Shaping a minibinder against ribosome hibernation promoting factor

The target is ribosome hibernation promoting factor from a Saprospiraceae bacterium, or possibly one domain of it. The site spans the exposed face of a β-sheet and a neighboring helix, and the binder is an 88-residue miniprotein.

Target sequence: MKININTVHFTADGKLRDHISEKLNKLVKFYDKLLGVEVFLKLENSGQVKDKIVELEAKLPGKTIFASATDKTFESSLDQAHEIIVRQLKRNKEKLKQAS

Starting binder: MDPEDLTTRELVELLKRYFRRELLDPKYRSLSPEGMDLFTAAIVDGRISSARSKRIFSLHRAGMSAPSPEEREARLAEIEAELERLLQ

Co-folded model of the target and the binder:
């Protein structure tokens, strides 16, 4: 499965990049046809405490599903976006089983 | 929220409410977990085509990055138009 991590105007450190990759590589356990995930990490320079944005685009055969979250850390934002993706991968797998 | 329990009109109005709140209310910096979950569930259920969903999310991303309220409102109007097309 292919994981691309994109950053806007900053460099994510290696621990963060490894954490993202490790967490997202486990998504195949919820749907083994998952083709890849595009990750977008953004800093909102607004002075707000919740300024770490994570966007995920999960690529499935024939569709793309999306999740985003903003929080005080990229790790927390990733956890929130990841939870949405996991729920929807399970939903997708269940709908495919019903169709077969 | 399960979109299968919603009429197309109800789905469109709920999604418009979530997108409007996030783009126009400065305390929201991303679509809420509930709004994103509804949007993505609608995609999984086939209620929104892959092409339309990509356009909507691209517009949302552009709106969240927009420097002015006017540009955010323009992106929101485009999102609402895409959602209204579900009512054909």

The target's sheet offers hydrophobic Ile65, Phe66 and Ala67 beside acidic Glu55 and Glu57, while its helix carries Gln88 and basic Arg87, Arg91 and Lys95. No experiment stands behind the structures or outcomes here; all are computed predictions. Each step mutates the current lead, the best binder so far.

Step 1 is Lys54→Arg in binder helix 3, where the lysine grazes target Thr64 and Phe66. Predicted binding is essentially unchanged, and the starting design remains the lead. Arginine forms a salt bridge with target Glu57 and a hydrogen bond to Thr64, perhaps too exposed to water to add much.

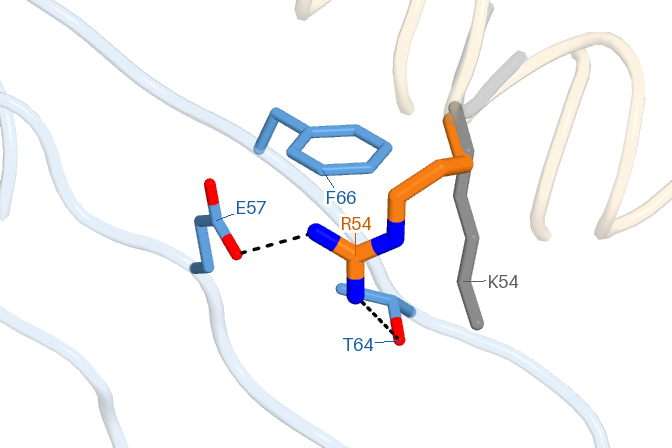
Lys54→Arg beside target Glu57, Thr64 and Phe66, with the old side chain gray, the new one orange and target residues blue. Throughout, dashed lines are the polar contacts of just the one model drawn; the discussion ignores those that don't recur across predictions.

Step 2 is Glu4→Leu/Ala41→Val/Lys54→Arg. Besides the light contacts of Lys54, the binder's loop residue Glu4 pairs with target Lys95, and Ala41 in helix 2 rests against target Arg91. Predicted affinity decreases sharply. Val41 keeps its contact and Arg54 bonds to target Thr64, but Lys95 loses its salt bridges to both binder Glu4 and Asp45, which may contribute.

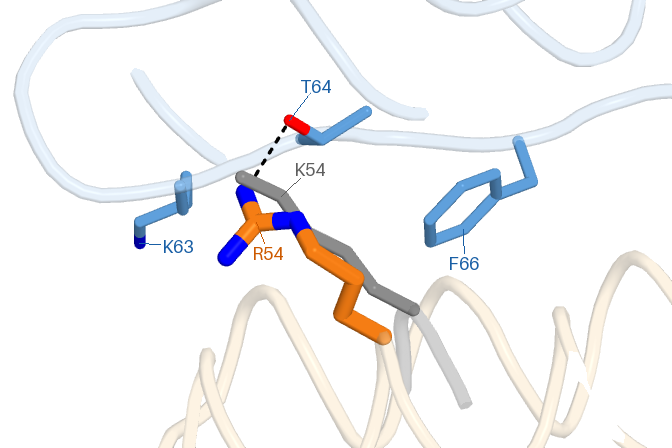
Lys54→Arg near target Lys63, Thr64 and Phe66.

Step 3 is Met36→Leu/Ser50→Ala/Arg61→Tyr. Met36 in helix 2 lies on target Phe66 and Ala67; in helix 3, Ser50 skims target residues 62 to 64, and Arg61 pairs with Glu55 and Glu57. The set is predicted to impair binding greatly. None of the new residues holds a steady contact, suggesting a loosened grip on the sheet.

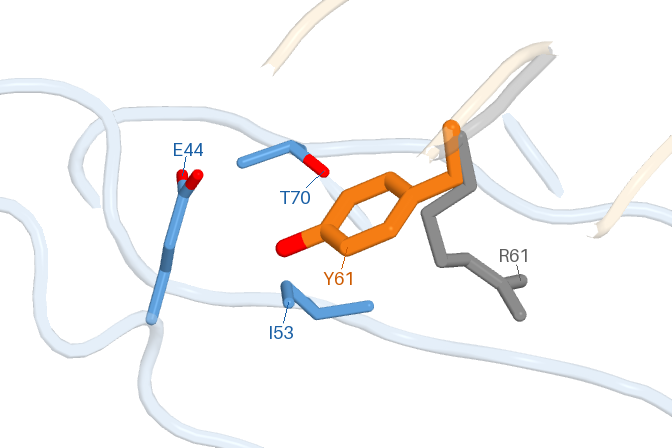
Arg61→Tyr, with the old binder overlaid on the new pose, near target Glu44, Ile53 and Thr70.

Step 4, Met36→Leu/Ala41→His/Asp45→Glu, runs along helix 2, where Met36 covers the sheet, Ala41 meets target Arg91, and Asp45 bridges to Arg91 and Lys95. Predicted binding is far weaker. No reliable bound arrangement emerges, so contacts cannot explain the loss, although histidine might crowd the space alanine occupies.

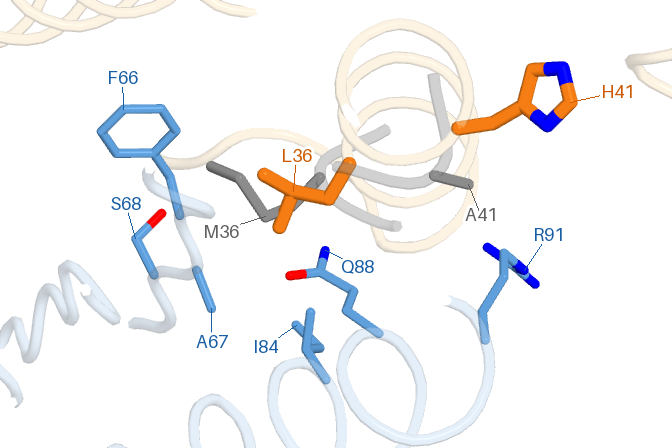
Met36→Leu/Ala41→His among target Phe66, Ala67, Ser68, Ile84, Gln88 and Arg91.

Step 5 is Met36→Phe/Phe39→Gln/Ser50→Thr/Ser53→Gln. Binder Met36 and Phe39 both press on target Phe66, while the serines only brush that strand. These mutations are predicted to destabilize the complex severely, and the binder's placement becomes uncertain. Disturbed packing around Phe66 is one possible cause.

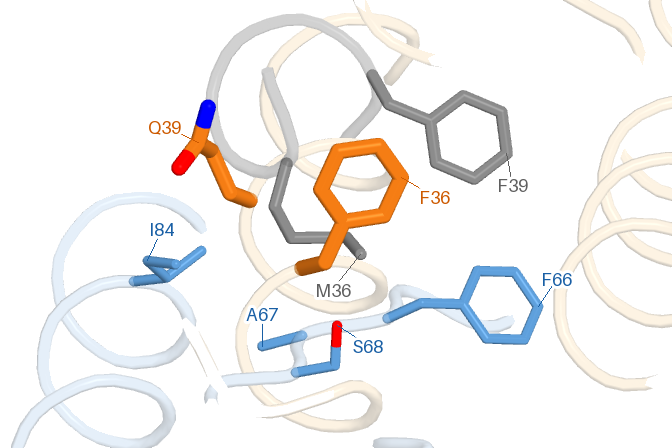
Phe39→Gln/Met36→Phe, overlaid on the earlier pose, with target Phe66, Ala67, Ser68 and Ile84.

Step 6 is Pro26→Ala/Val44→Ile/Asp45→Gln. Loop residue Pro26 grazes target Gln48, Val44 sits against target Arg91 and Asn92, and Asp45 pairs with Arg91 and Lys95. Predicted affinity decreases. Ala26 has no steady partner, Ile44 reaches target Ile65, Gln88, Asn92 and Leu96, and Gln45 merely leans on Lys95. Losing the aspartate's salt bridges plausibly outweighs the added packing.

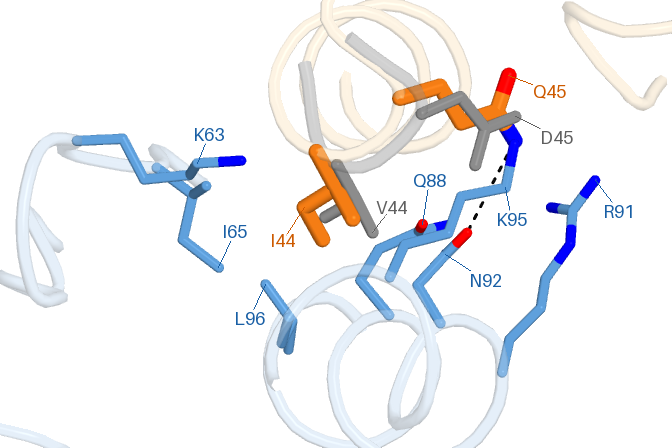
Val44→Ile/Asp45→Gln with target Ile65, Gln88, Arg91, Asn92, Lys95 and Leu96.

Step 7, Asp2→Pro, changes a loop residue paired with target Arg91. Predicted binding stays about level, and the mutation is not kept. Proline makes no steady contact, and binder Arg29 loses its bridge to target Glu44. Binder Glu4, however, switches from Lys95 to Arg91, which may compensate.

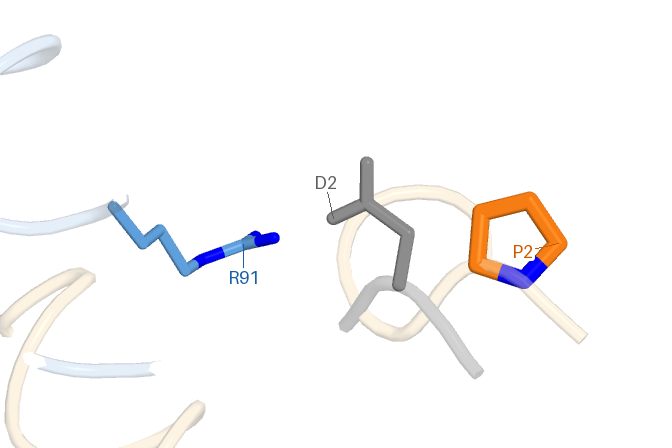
Asp2→Pro beside target Arg91.

Step 8 is Asp45→Tyr/Ser53→Lys/Phe57→Met. Asp45 engages the target's basic helix, Ser53 lightly meets its Thr64 and Phe66, and Phe57 in helix 3 lies against its Glu55 and Phe66. Predicted binding is much weaker. With no dependable model of the complex, we can only suspect the lost acid and the lost ring over the sheet.

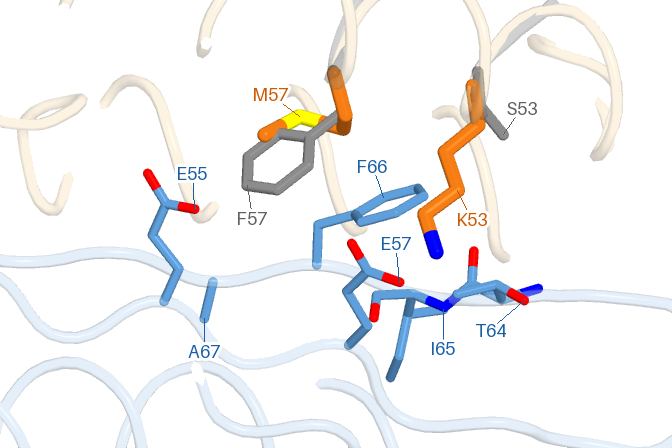
Phe57→Met/Ser53→Lys, overlaid on the earlier pose, with target Glu55, Glu57 and Thr64 through Ala67.

Step 9, still from the starting design, is Phe57→Trp, at the ring that touches target Glu55 and Phe66. This mutation is predicted to improve binding and gives a new lead. Tryptophan contacts target Phe66 and Ser68, and binder Arg61 now meets target Phe40. The broader indole probably covers the strand more fully.

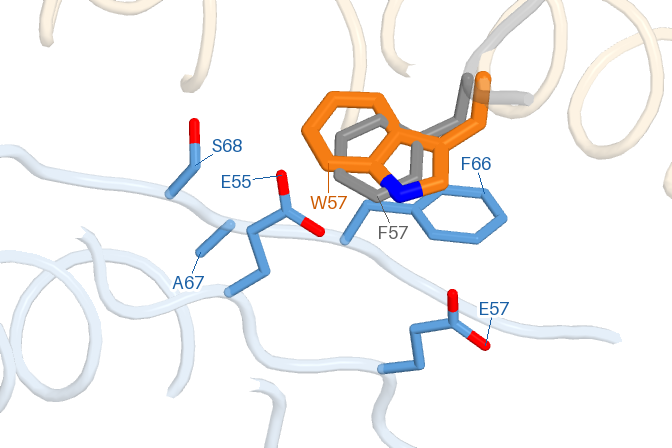
Phe57→Trp over target Glu55, Glu57, Phe66, Ala67 and Ser68.

Step 10 is Pro3→Glu/Ala41→Thr/Ile43→Val. Pro3 grazes target Arg91, Ala41 rests on it, and Ile43 contacts target Phe66. Predicted affinity falls below that of the current lead. Thr41 gains a hydrogen bond to target Gln88, but Glu3 finds no partner, and binder positions 36, 39 and 43 all lose their packing against Phe66. New contacts elsewhere apparently cannot repay uncovering that ring.

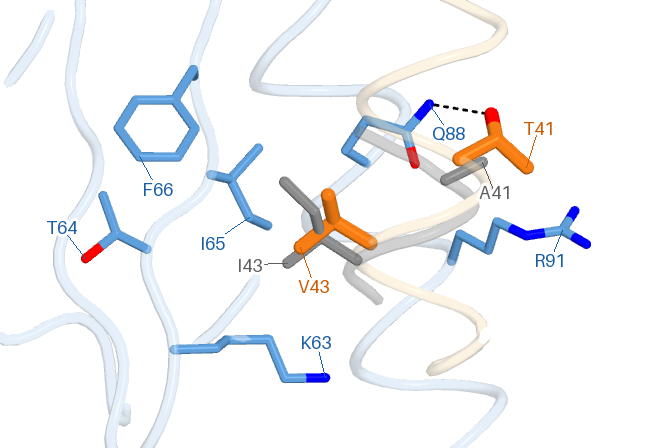
Ile43→Val/Ala41→Thr with target Lys63 through Phe66, Gln88 and Arg91.

Step 11 is Asp2→Trp/Glu4→Arg/Ser30→Gly/Ser53→Phe. The two acids pair with target Arg91 and Lys95, and the serines skim the sheet. The combination is predicted to impair binding. Trp2 makes a backbone hydrogen bond to Arg91, while Arg4 pairs with target Glu94 but sits near the like charge of Arg91. Phe53 settles on target Phe66 as binder Phe39 and Ile43 leave it. Either the altered charges or the repacking could be responsible.

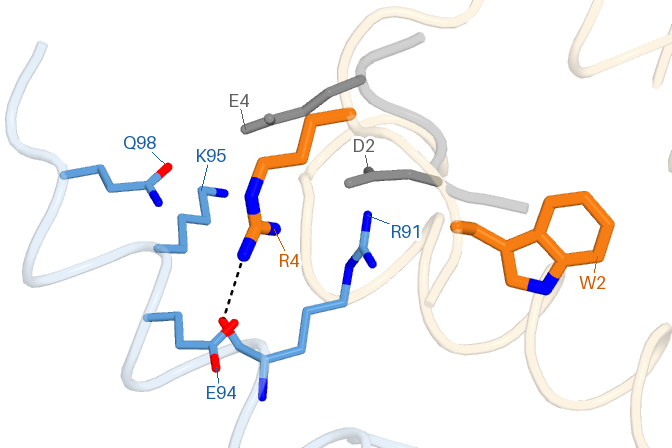
Glu4→Arg/Asp2→Trp beside target Arg91, Glu94, Lys95 and Gln98.

Step 12 is Met36→Glu/Thr40→Glu/Asp45→Glu/Trp57→Phe. Met36 touches target Phe66, Ala67 and Ile84; Thr40 lies against target Ile65 and Gln88 and bonds to the Phe66 backbone. Asp45 holds the basic helix and Trp57 the sheet. Predicted affinity decreases greatly, leaving no trustworthy structure to inspect. Burying carboxylates at 36 and 40 would likely be costly.

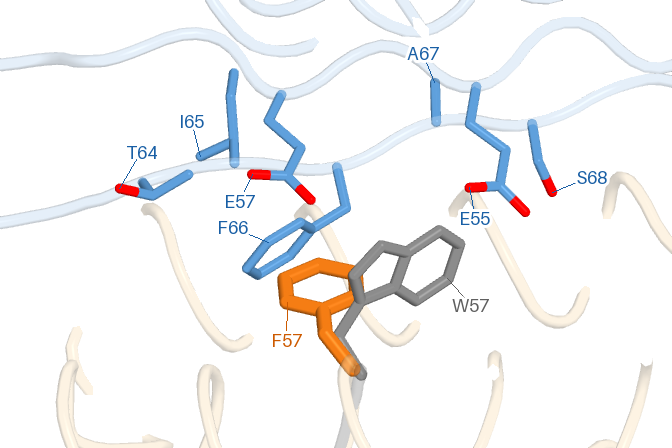
Trp57→Phe, overlaid on the earlier pose, with target Glu55, Glu57 and Thr64 through Ser68.

Step 13 is Met36→Gln/Thr40→Asn/Ser53→Gly. Met36 and Thr40 sit where the target's sheet meets its helix, and Ser53 grazes its Thr64 and Phe66. The trio is predicted to stabilize the complex and is carried forward. Gln36 still touches target Ala67 and Ile84 and adds a hydrogen bond to the Ser68 backbone. Asn40 preserves threonine's contacts, Gly53 hardly touches the target, and binder Ala41 gains a backbone bond to target Gln88. Neutral amides may suit this seam because they can both pack and satisfy exposed backbone groups.

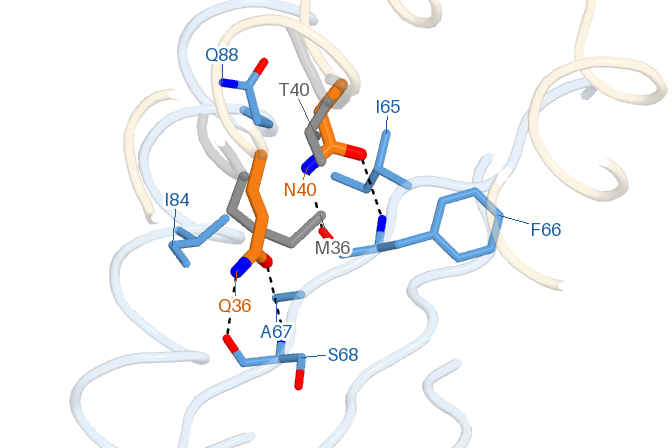
Met36→Gln/Thr40→Asn with target Ile65 through Ser68, Ile84 and Gln88.

Step 14 is Pro3→Leu/Gln36→Met/Asn40→Ser/Trp57→Phe. Pro3 brushes target Arg91, Gln36 and Asn40 bond to the strand's backbone, and Trp57 spans target Phe66 through Ser68. Predicted binding is far weaker. Met36 lacks the Ser68 bond, Ser40 keeps its bond but leaves target Ile65, and Phe57 misses Ala67 and Ser68. Leu3 stays peripheral, and binder Asp2 loses its salt bridge. These losses probably add up.

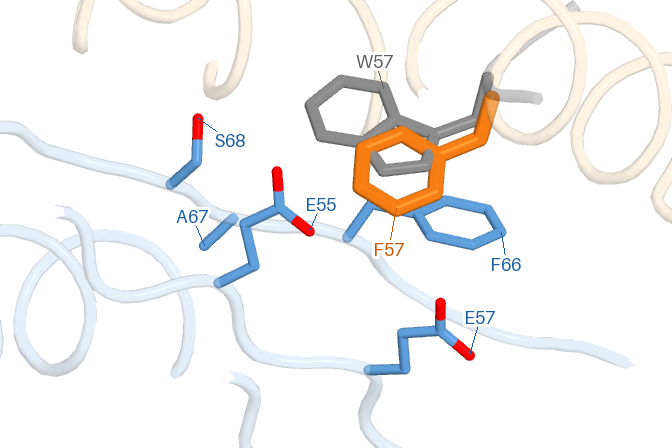
Trp57→Phe over target Glu55, Glu57, Phe66, Ala67 and Ser68.

Step 15 is Ile43→Val/Asp45→His/Lys54→Asn. Ile43 lies on target Phe66, Asp45 pairs with target Arg91 and Lys95, and Lys54 skims the strand. The set is predicted to destabilize the complex greatly. Val43 and Asn54 make only glancing contacts. His45 bonds to target Asn92 and touches Lys95, but Arg91 loses interactions with binder positions 2, 41, 44 and 45, a likely source of the decline.

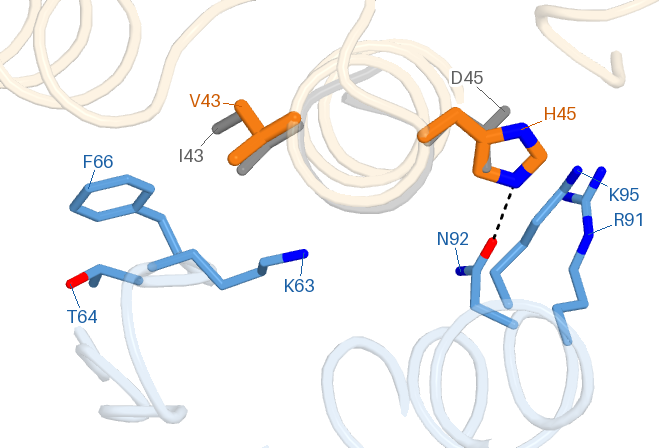
Asp45→His/Ile43→Val with target Lys63, Thr64, Phe66, Arg91, Asn92 and Lys95.

Step 16 is Tyr28→Asp/Leu31→Pro/Val44→Ile/Arg61→Met. The first two are loop residues without steady contacts. Val44 meets target Arg91 and Asn92, and Arg61 pairs with target Glu55 and Glu57 close to positively charged Lys42. Predicted affinity increases, and all four mutations join the lead. Asp28 stays free, while Pro31 rests on target Ser68, Ile44 on Ile65, Gln88 and Asn92, and Met61 on Glu55 and Ser68. Binder Ser30 bonds to the target's Thr70 backbone, and Lys54 takes over the Glu57 bridge, though near target Lys59. Fuller packing, a stiffer loop and relief of repulsion from Lys42 could each contribute.

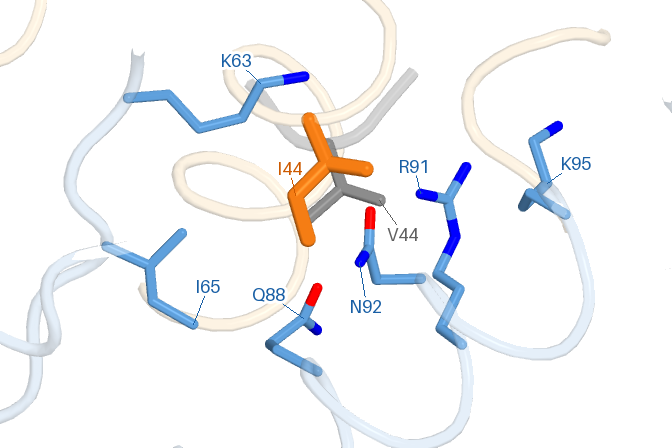
Val44→Ile among target Lys63, Ile65, Gln88, Arg91, Asn92 and Lys95.

Step 17, Ser30→Ala, changes the loop residue bonded to the backbone of target Thr70. Predicted affinity is about the same, so the lead keeps serine. That bond disappears, as does the bridge from binder Arg29 to target Glu44, suggesting that both contribute little.

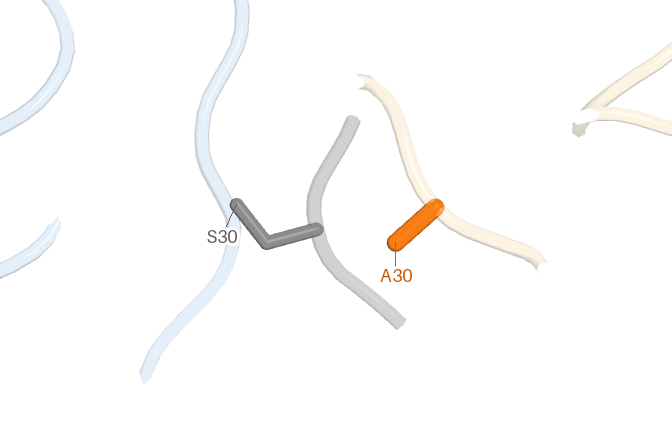
Ser30→Ala, with the old binder overlaid on the new pose and no target residue close enough to draw.

The best design comes from step 16 and carries Tyr28→Asp/Leu31→Pro/Met36→Gln/Thr40→Asn/Val44→Ile/Ser53→Gly/Phe57→Trp/Arg61→Met. Its predicted binding is far stronger than that of the start, and its interface is modelled with confidence.

Final binder: MDPEDLTTRELVELLKRYFRRELLDPKDRSPSPEGQDLFNAAIIDGRISSARGKRIWSLHMAGMSAPSPEEREARLAEIEAELERLLQ

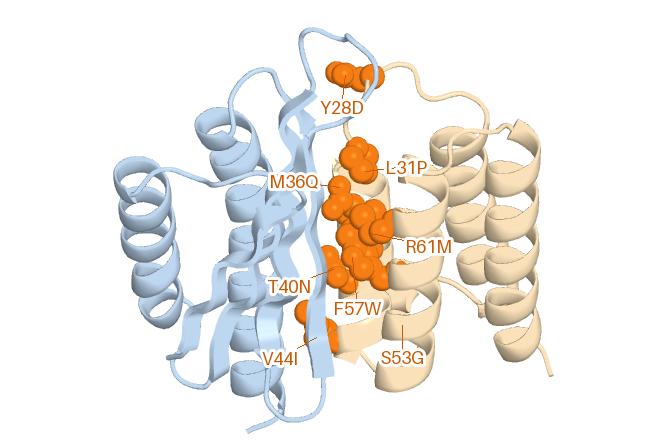
The final complex, with the target pale blue, the binder pale orange and side chains that differ from the start as orange spheres.

The predictions favor a binder that covers target Phe66 with hydrophobic side chains, here Phe39, Ile43 and Trp57. Only the tryptophan's benefit is shown in isolation; the other gains come from groups of mutations. Along the seam between sheet and helix, the favored design places neutral amides at binder positions 36 and 40 to bond with the target backbone, and isoleucine at 44. Its Pro31 and Met61 extend the packing around target Ser68.

Facing the target's basic helix, the predictions favor acids, notably binder Asp45 against Arg91. Every variant replacing it has weaker predicted binding, even with glutamate, though always alongside other mutations. Binder Asp37 engages target Arg87 and Gln88 but is never varied, while binder Asp2 and Ser30 each appear dispensable. The predictions argue against uncovering Phe66, putting charges at binder positions 36 and 40, and stripping away the acidic partners of Arg91 and Lys95 without replacement.